# Designing a minibinder for a polymerase beta nucleotidyltransferase domain-containing protein

Our target was a polymerase beta nucleotidyltransferase domain-containing protein from the Parcubacteria group.

Target sequence: MDNMNILLSTDDIALRLKPLMERYGVQYAGVFGSQARGEAKPTSDIDLLVRFTATKSLLELVAIENAMSETVGRKVDLVTERSLHPYLKQNVLRDLKVVYDRS

Starting binder: DDESERRFRRMIRMVRRDVREMEHMDPRELYRLLRKAERMRDRLMRRLLGGGDDDDDDDDDDDDDEEVIRELIYYIILYPALKIILRRRQ

Modelled complex:
Amino acid sequence: MDNMNILLSTDDIALRLKPLMERYGVQYAGVFGSQARGEAKPTSDIDLLVRFTATKSLLELVAIENAMSETVGRKVDLVTERSLHPYLKQNVLRDLKVVYDRS
Amino acid sequence: DDESERRFRRMIRMVRRDVREMEHMDPRELYRLLRKAERMRDRLMRRLLGGGDDDDDDDDDDDDDEEVIRELIYYIILYPALKIILRRRQ
């Protein structure tokens, strides 16, 4: 594991996170930032935009973030759609690669 | 208004529950919570202060704005409480 700081593809991230997305009530999620642009380094955080089916408390958000980080082996930074500034939202959505959508 | 009051009271109960739980957490977990709370507070504040000019397409956003405000108040209350708890654990 100590040399497993391997750069996962977005498809690999989606596959690994799918059970957690279902467990924690994710409506949809996508990666953005350096991972989505193909500029991520093995130590880069994974920026994940998430819409939950219900509002999560701080404790719930951090627990989910930690579980996802452990599953993919890199730090996941959860950004909820509700907290995203509308001006920045357009930039995020332009780069967004959807990894979960329960439609 | 009765609905707004019920949602506000529910938010206050959630703060109280979370503070009770945080008082028993170790400092490393509390530091992670502090950083996330700060980021969430800042993001929600920017969301409210930088709102768009969309008066004519605003029908389904009224509840969202109320929810953003309520969530921001949650973090405004929770963040100082978390700092106090951390200080006592040092």

Nothing here was measured: every structure and every effect on binding is a computed prediction.

## 1. L33M

Within the binder, the L33M change greatly decreased its predicted affinity for the target. L33, in the binder's second helix, had rested against three hydrophobic target residues, L58, L59 and V62. With methionine there, the complex could no longer be modelled with confidence. Methionine is hydrophobic too, so we might suspect shape: a flexible, unbranched chain may have suited this patch less well.

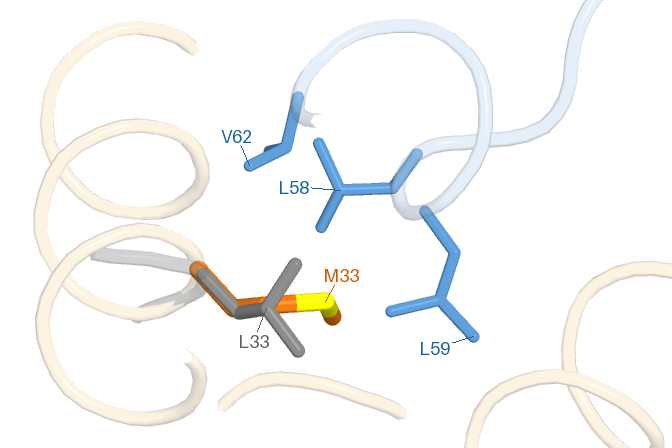
L33M beside target L58, L59 and V62, with the old side chain in gray, the new one in orange and the target's residues in blue. Each close-up shows one of several predicted models, with close polar atoms joined by dashes; the discussion ignores those that don't recur across predictions.

## 2. Y75W

The Y75W variant, modelled in complex with the target, was seemingly a much weaker binder. Y75, in the third helix, had leaned on target L58, and tryptophan did the same. Elsewhere, binder D18 gained a hydrogen bond to target S57, while the backbone of binder R46 lost one to target H85. These shifts hardly explained so large a drop, though the bigger ring may have been an awkward fit.

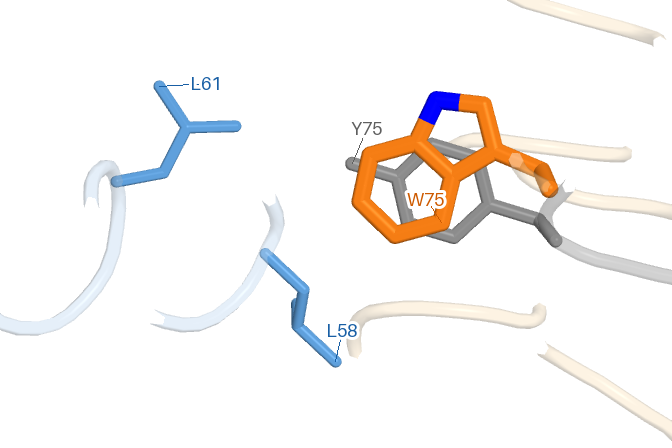
Y75W with target L58 and L61.

## 3. Y75A

Y75A had a clear predicted consequence for complex formation: a large loss. Alanine took away the ring that had met target L58, and no reliable binding arrangement emerged. With both a larger and a smaller residue faring badly, tyrosine's size appeared to matter.

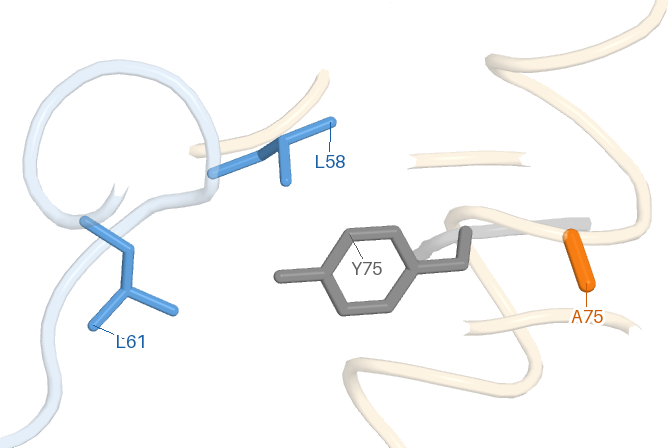
Y75A shown against target L58 and L61.

## 4. D18L

In the first helix, the D18L change sharply lowered the binder's predicted affinity. D18 had lain against target L59, so you might think a leucine would make a natural partner. Yet the variant had no dependable placement on the target. Perhaps the short, polar aspartate suited a spot that was also close to the hydroxyl of target S57.

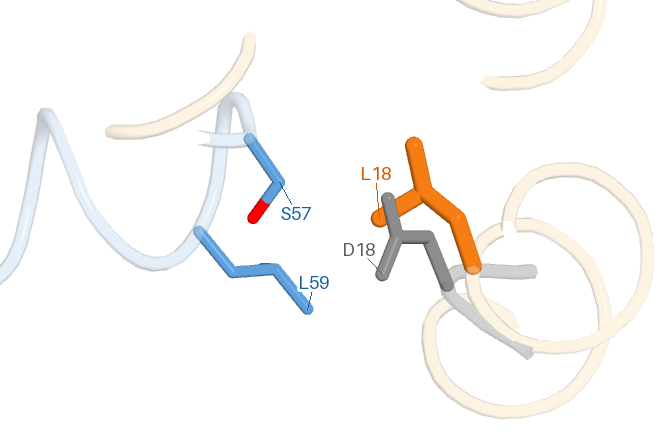
D18L, laid onto the earlier design's pose, near target S57 and L59.

## 5. D18I

Modelled with the target, the D18I variant also looked like a far weaker binder. Once again, aspartate's contact with target L59 gave way to an uncertain complex. Two differently shaped hydrophobic residues had now fared alike, suggesting that position 18 needed aspartate's polarity or compactness.

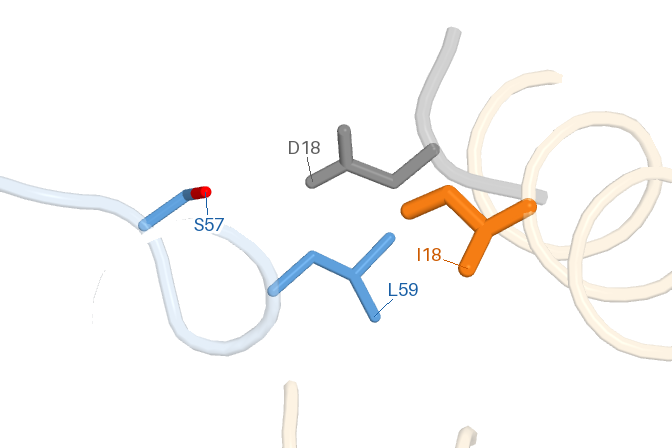
D18I next to target S57 and L59.

## 6. R17Q

For R17Q, the predicted consequence was essentially no difference. Neither arginine nor glutamine at this first-helix position touched the target consistently, which probably made the charge dispensable. Notice that the hydrogen bond from binder R46 to target H85 disappeared here too, at no evident cost, so it was unlikely to explain the Y75W result.

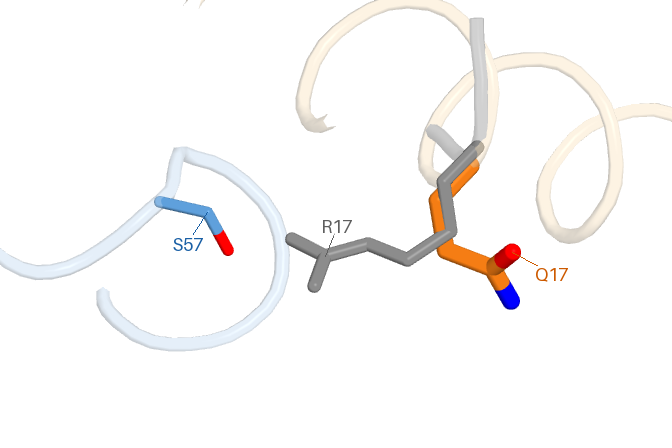
R17Q and target S57.

## 7. L78M

The L78M change, in the binder's third helix, greatly increased its predicted affinity. Leucine had sat against target L58, whereas methionine only grazed it. Binder M25 also lost contact with target L59, and the bond from binder R46 to target H85 was again absent. The contacts, then, did not explain the gain. One possibility is that the flexible methionine let neighbouring residues settle better around target L58. This became the best design so far, and we carried L78M forward.

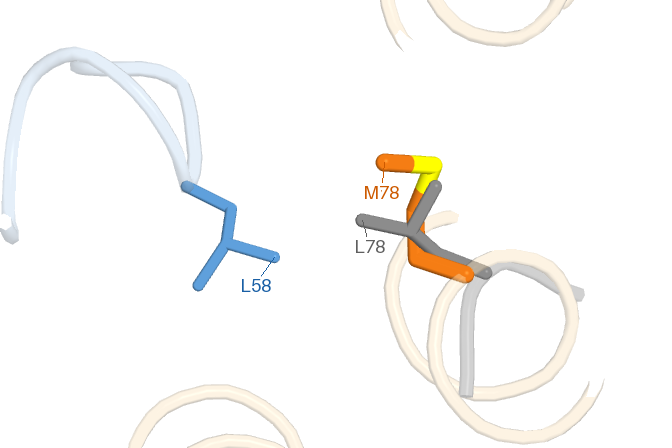
L78M alongside target L58.

## 8. M22Y

Built on that design, the M22Y variant was seemingly a weaker binder in the model. M22, at the end of the first helix, had by now come to touch target L59, and tyrosine kept that contact. Binder M25 returned to target L59, but binder M40 came away from target L61. The rigid ring may have nudged the helices out of their preferred fit, and we kept the methionine.

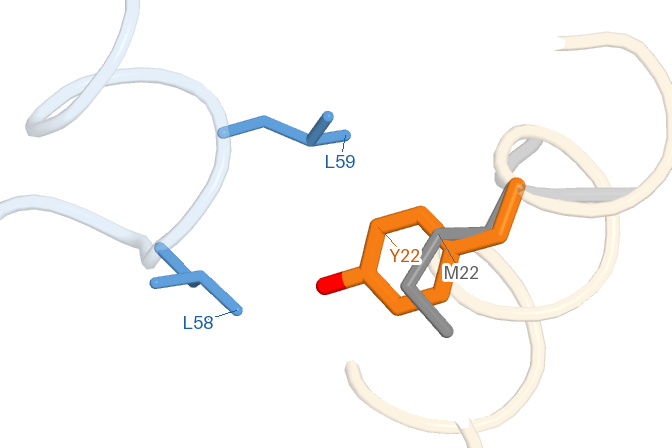
M22Y with target L58 and L59.

## 9. Y75R

Y75R brought a large predicted loss in complex formation. Where tyrosine had covered target L58, arginine left us without a trustworthy model of the complex. It offered length, but its charged tip was presumably a poor substitute for an aromatic ring beside a leucine.

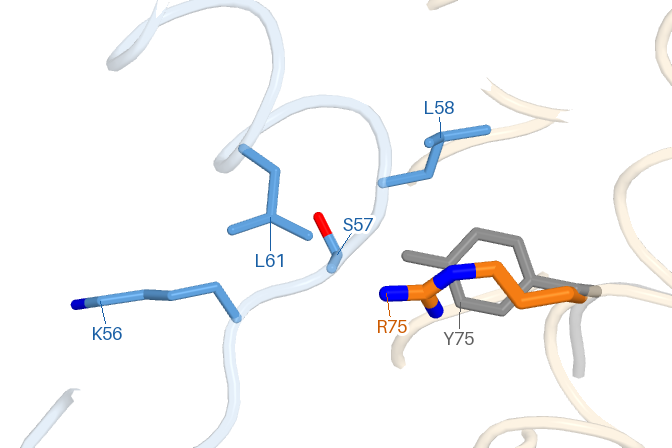
Y75R among target K56, S57, L58 and L61.

## 10. Y75I

At the same position, the Y75I change decreased predicted affinity, plainly but less severely. Isoleucine did not maintain tyrosine's contact with target L58, or any other with the target. Binder R39 gained salt bridges to target E65 and D77, and binder M25 touched target L59, without making up the difference. Hydrophobicity alone seemed insufficient here; tyrosine's reach and flat shape probably counted too.

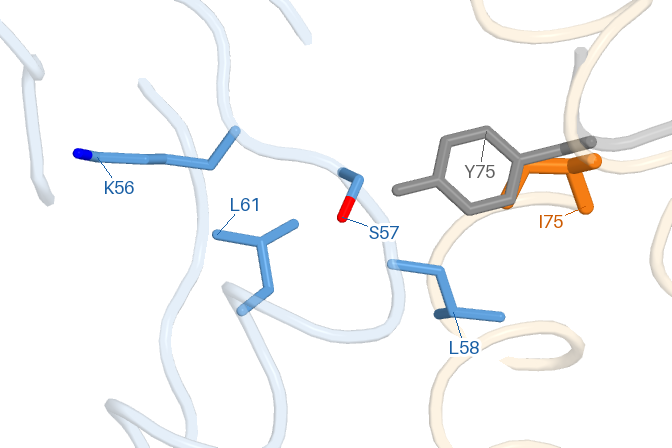
Y75I in the region of target K56, S57, L58 and L61.

## 11. L33I

The L33I variant came out of the modelling as a weaker binder. Isoleucine met the same target residues as leucine had, L58, L59 and V62, so the contacts alone gave no reason. It branches closer to the backbone, however, and is less comfortable in a helix. Together with L33M, this suggested a preference for leucine's particular shape.

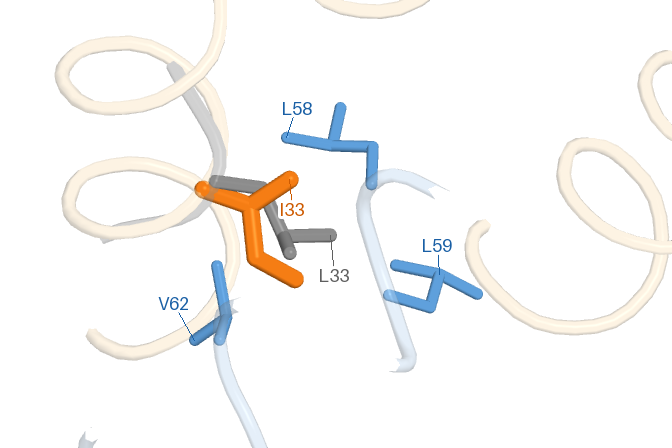
L33I facing target L58, L59 and V62.

## 12. E21M

With E21M, we saw no real difference in predicted complex formation. Glutamate in the first helix had touched target L59, and methionine simply took over. Removing a charge beside a leucine brought no benefit, perhaps because this position lay at the rim of the patch.

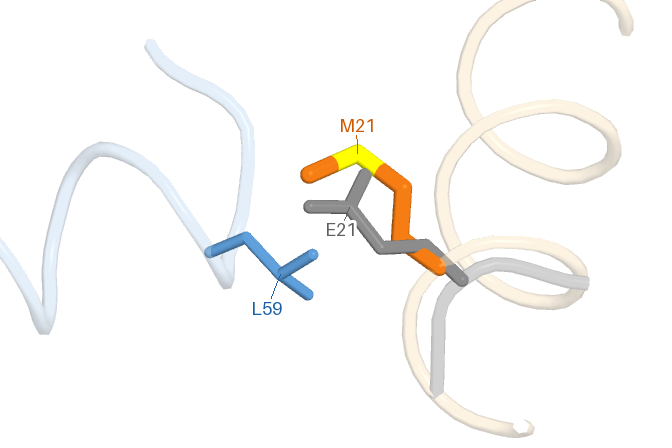
E21M beside target L59.

## 13. R43Y

In the second helix, the R43Y change left predicted affinity about where it was. R43 had formed a salt bridge with target D77 and contacted target V79 and S83. Tyrosine gave up the bridge, kept the other contacts and reached target L84. Meanwhile, binder R39 paired with target D77, and binder R47 met target H85. These gains may have offset the lost bridge, and we did not keep the change.

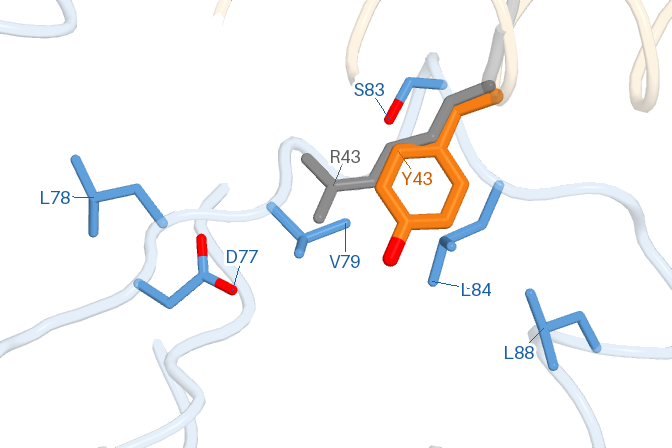
R43Y with target D77, V79, S83 and L84.

## 14. E21Q

In its modelled complex, the E21Q variant was seemingly no different as a binder. Glutamine preserved glutamate's approximate shape and its contact with target L59, so the negative charge appeared to contribute little.

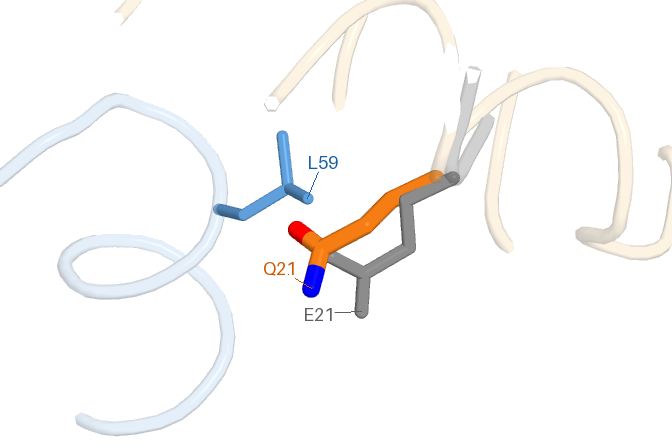
E21Q near target L59.

## 15. E21L

E21L likewise made no appreciable difference to predicted binding. Leucine contacted target L59 just as glutamate had. Charged, polar and hydrophobic residues had all served about equally, so we left E21 in place.

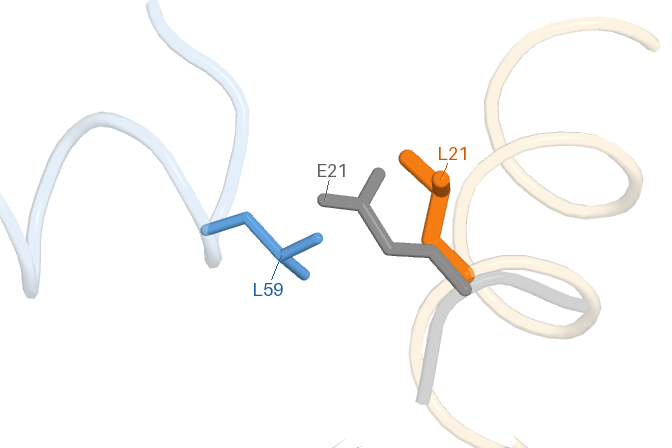
E21L shown with target L59.

## 16. R43L

The R43L change increased the binder's predicted affinity. Leucine retained only the contact with target S83, giving up target V79 and the salt bridge to target D77. Binder R39 stepped in to pair with that aspartate. Binder R47 moved off target P86 and onto target L84, hydrogen bonding to its backbone.

Now, R39 had also stepped in with R43Y, without a net gain, so that bridge was probably not the whole story. The smaller, helix-friendly leucine may have let R47 settle closer to the target. This became the best design so far, carrying both L78M and R43L.

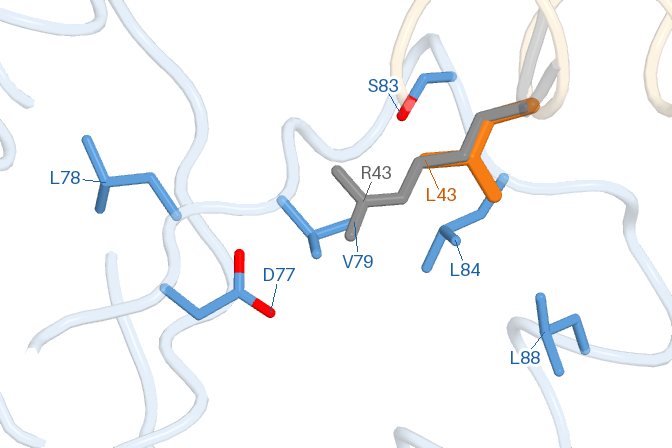
R43L with target D77, V79, S83 and L84.

## 17. E67M

The E67M variant, modelled with the target, seemed neither stronger nor weaker. E67, in the third helix, had hydrogen bonded to target T55 and lain along target R82. Methionine kept only the latter contact. The hydrogen bond was apparently expendable, but replacing glutamate offered no advantage, and we retained it.

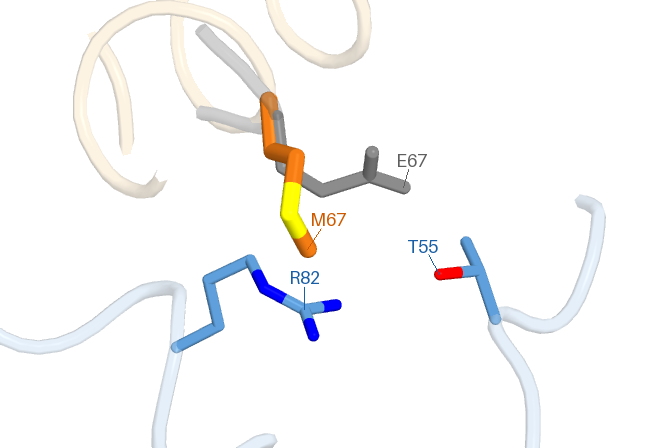
E67M with target T55 and R82.

## What the predictions favor

The best design overall combined R43L and L78M. It was predicted to bind far better than the starting design, with a confidently modelled interface.

Final binder: DDESERRFRRMIRMVRRDVREMEHMDPRELYRLLRKAERMRDLLMRRLLGGGDDDDDDDDDDDDDEEVIRELIYYIIMYPALKIILRRRQ

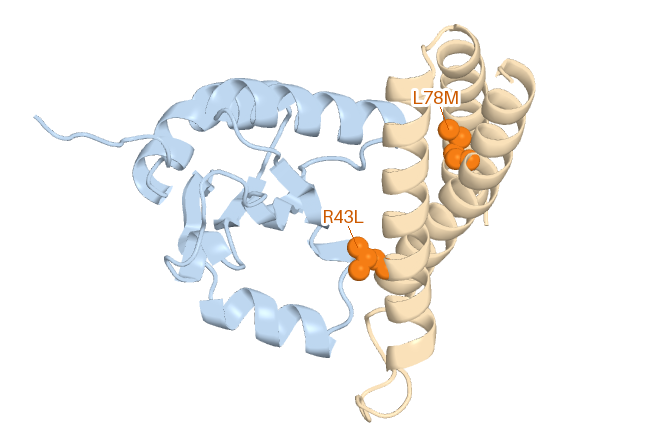
The final complex, with the target in pale blue, the binder in pale orange and the side chains that differ from the start as orange spheres.

So what did this target want? Above all, the predictions favored a well-shaped cover for its hydrophobic patch of L58, L59, L61 and V62. On the binder, that meant leucine at 33, tyrosine at 75, and methionine at 22 and especially 78, with A37, M40 and Y74 also in contact. Aspartate was preferred at 18, whereas 17 and 21 tolerated the changes tried.

Around that patch, the models paired binder K36 with target E65 and D77, binder R39 with target D77, and binder E71 with target R82, although none of these binder residues was varied. The predictions favored leucine at binder position 43, against target S83, with binder R47 free to bond to the target backbone nearby.

They argued against bulky hydrophobic residues at 18, tyrosine at 22, and even conservative swaps at 33 and 75. Fit appeared to matter more than added hydrophobicity or extra contacts.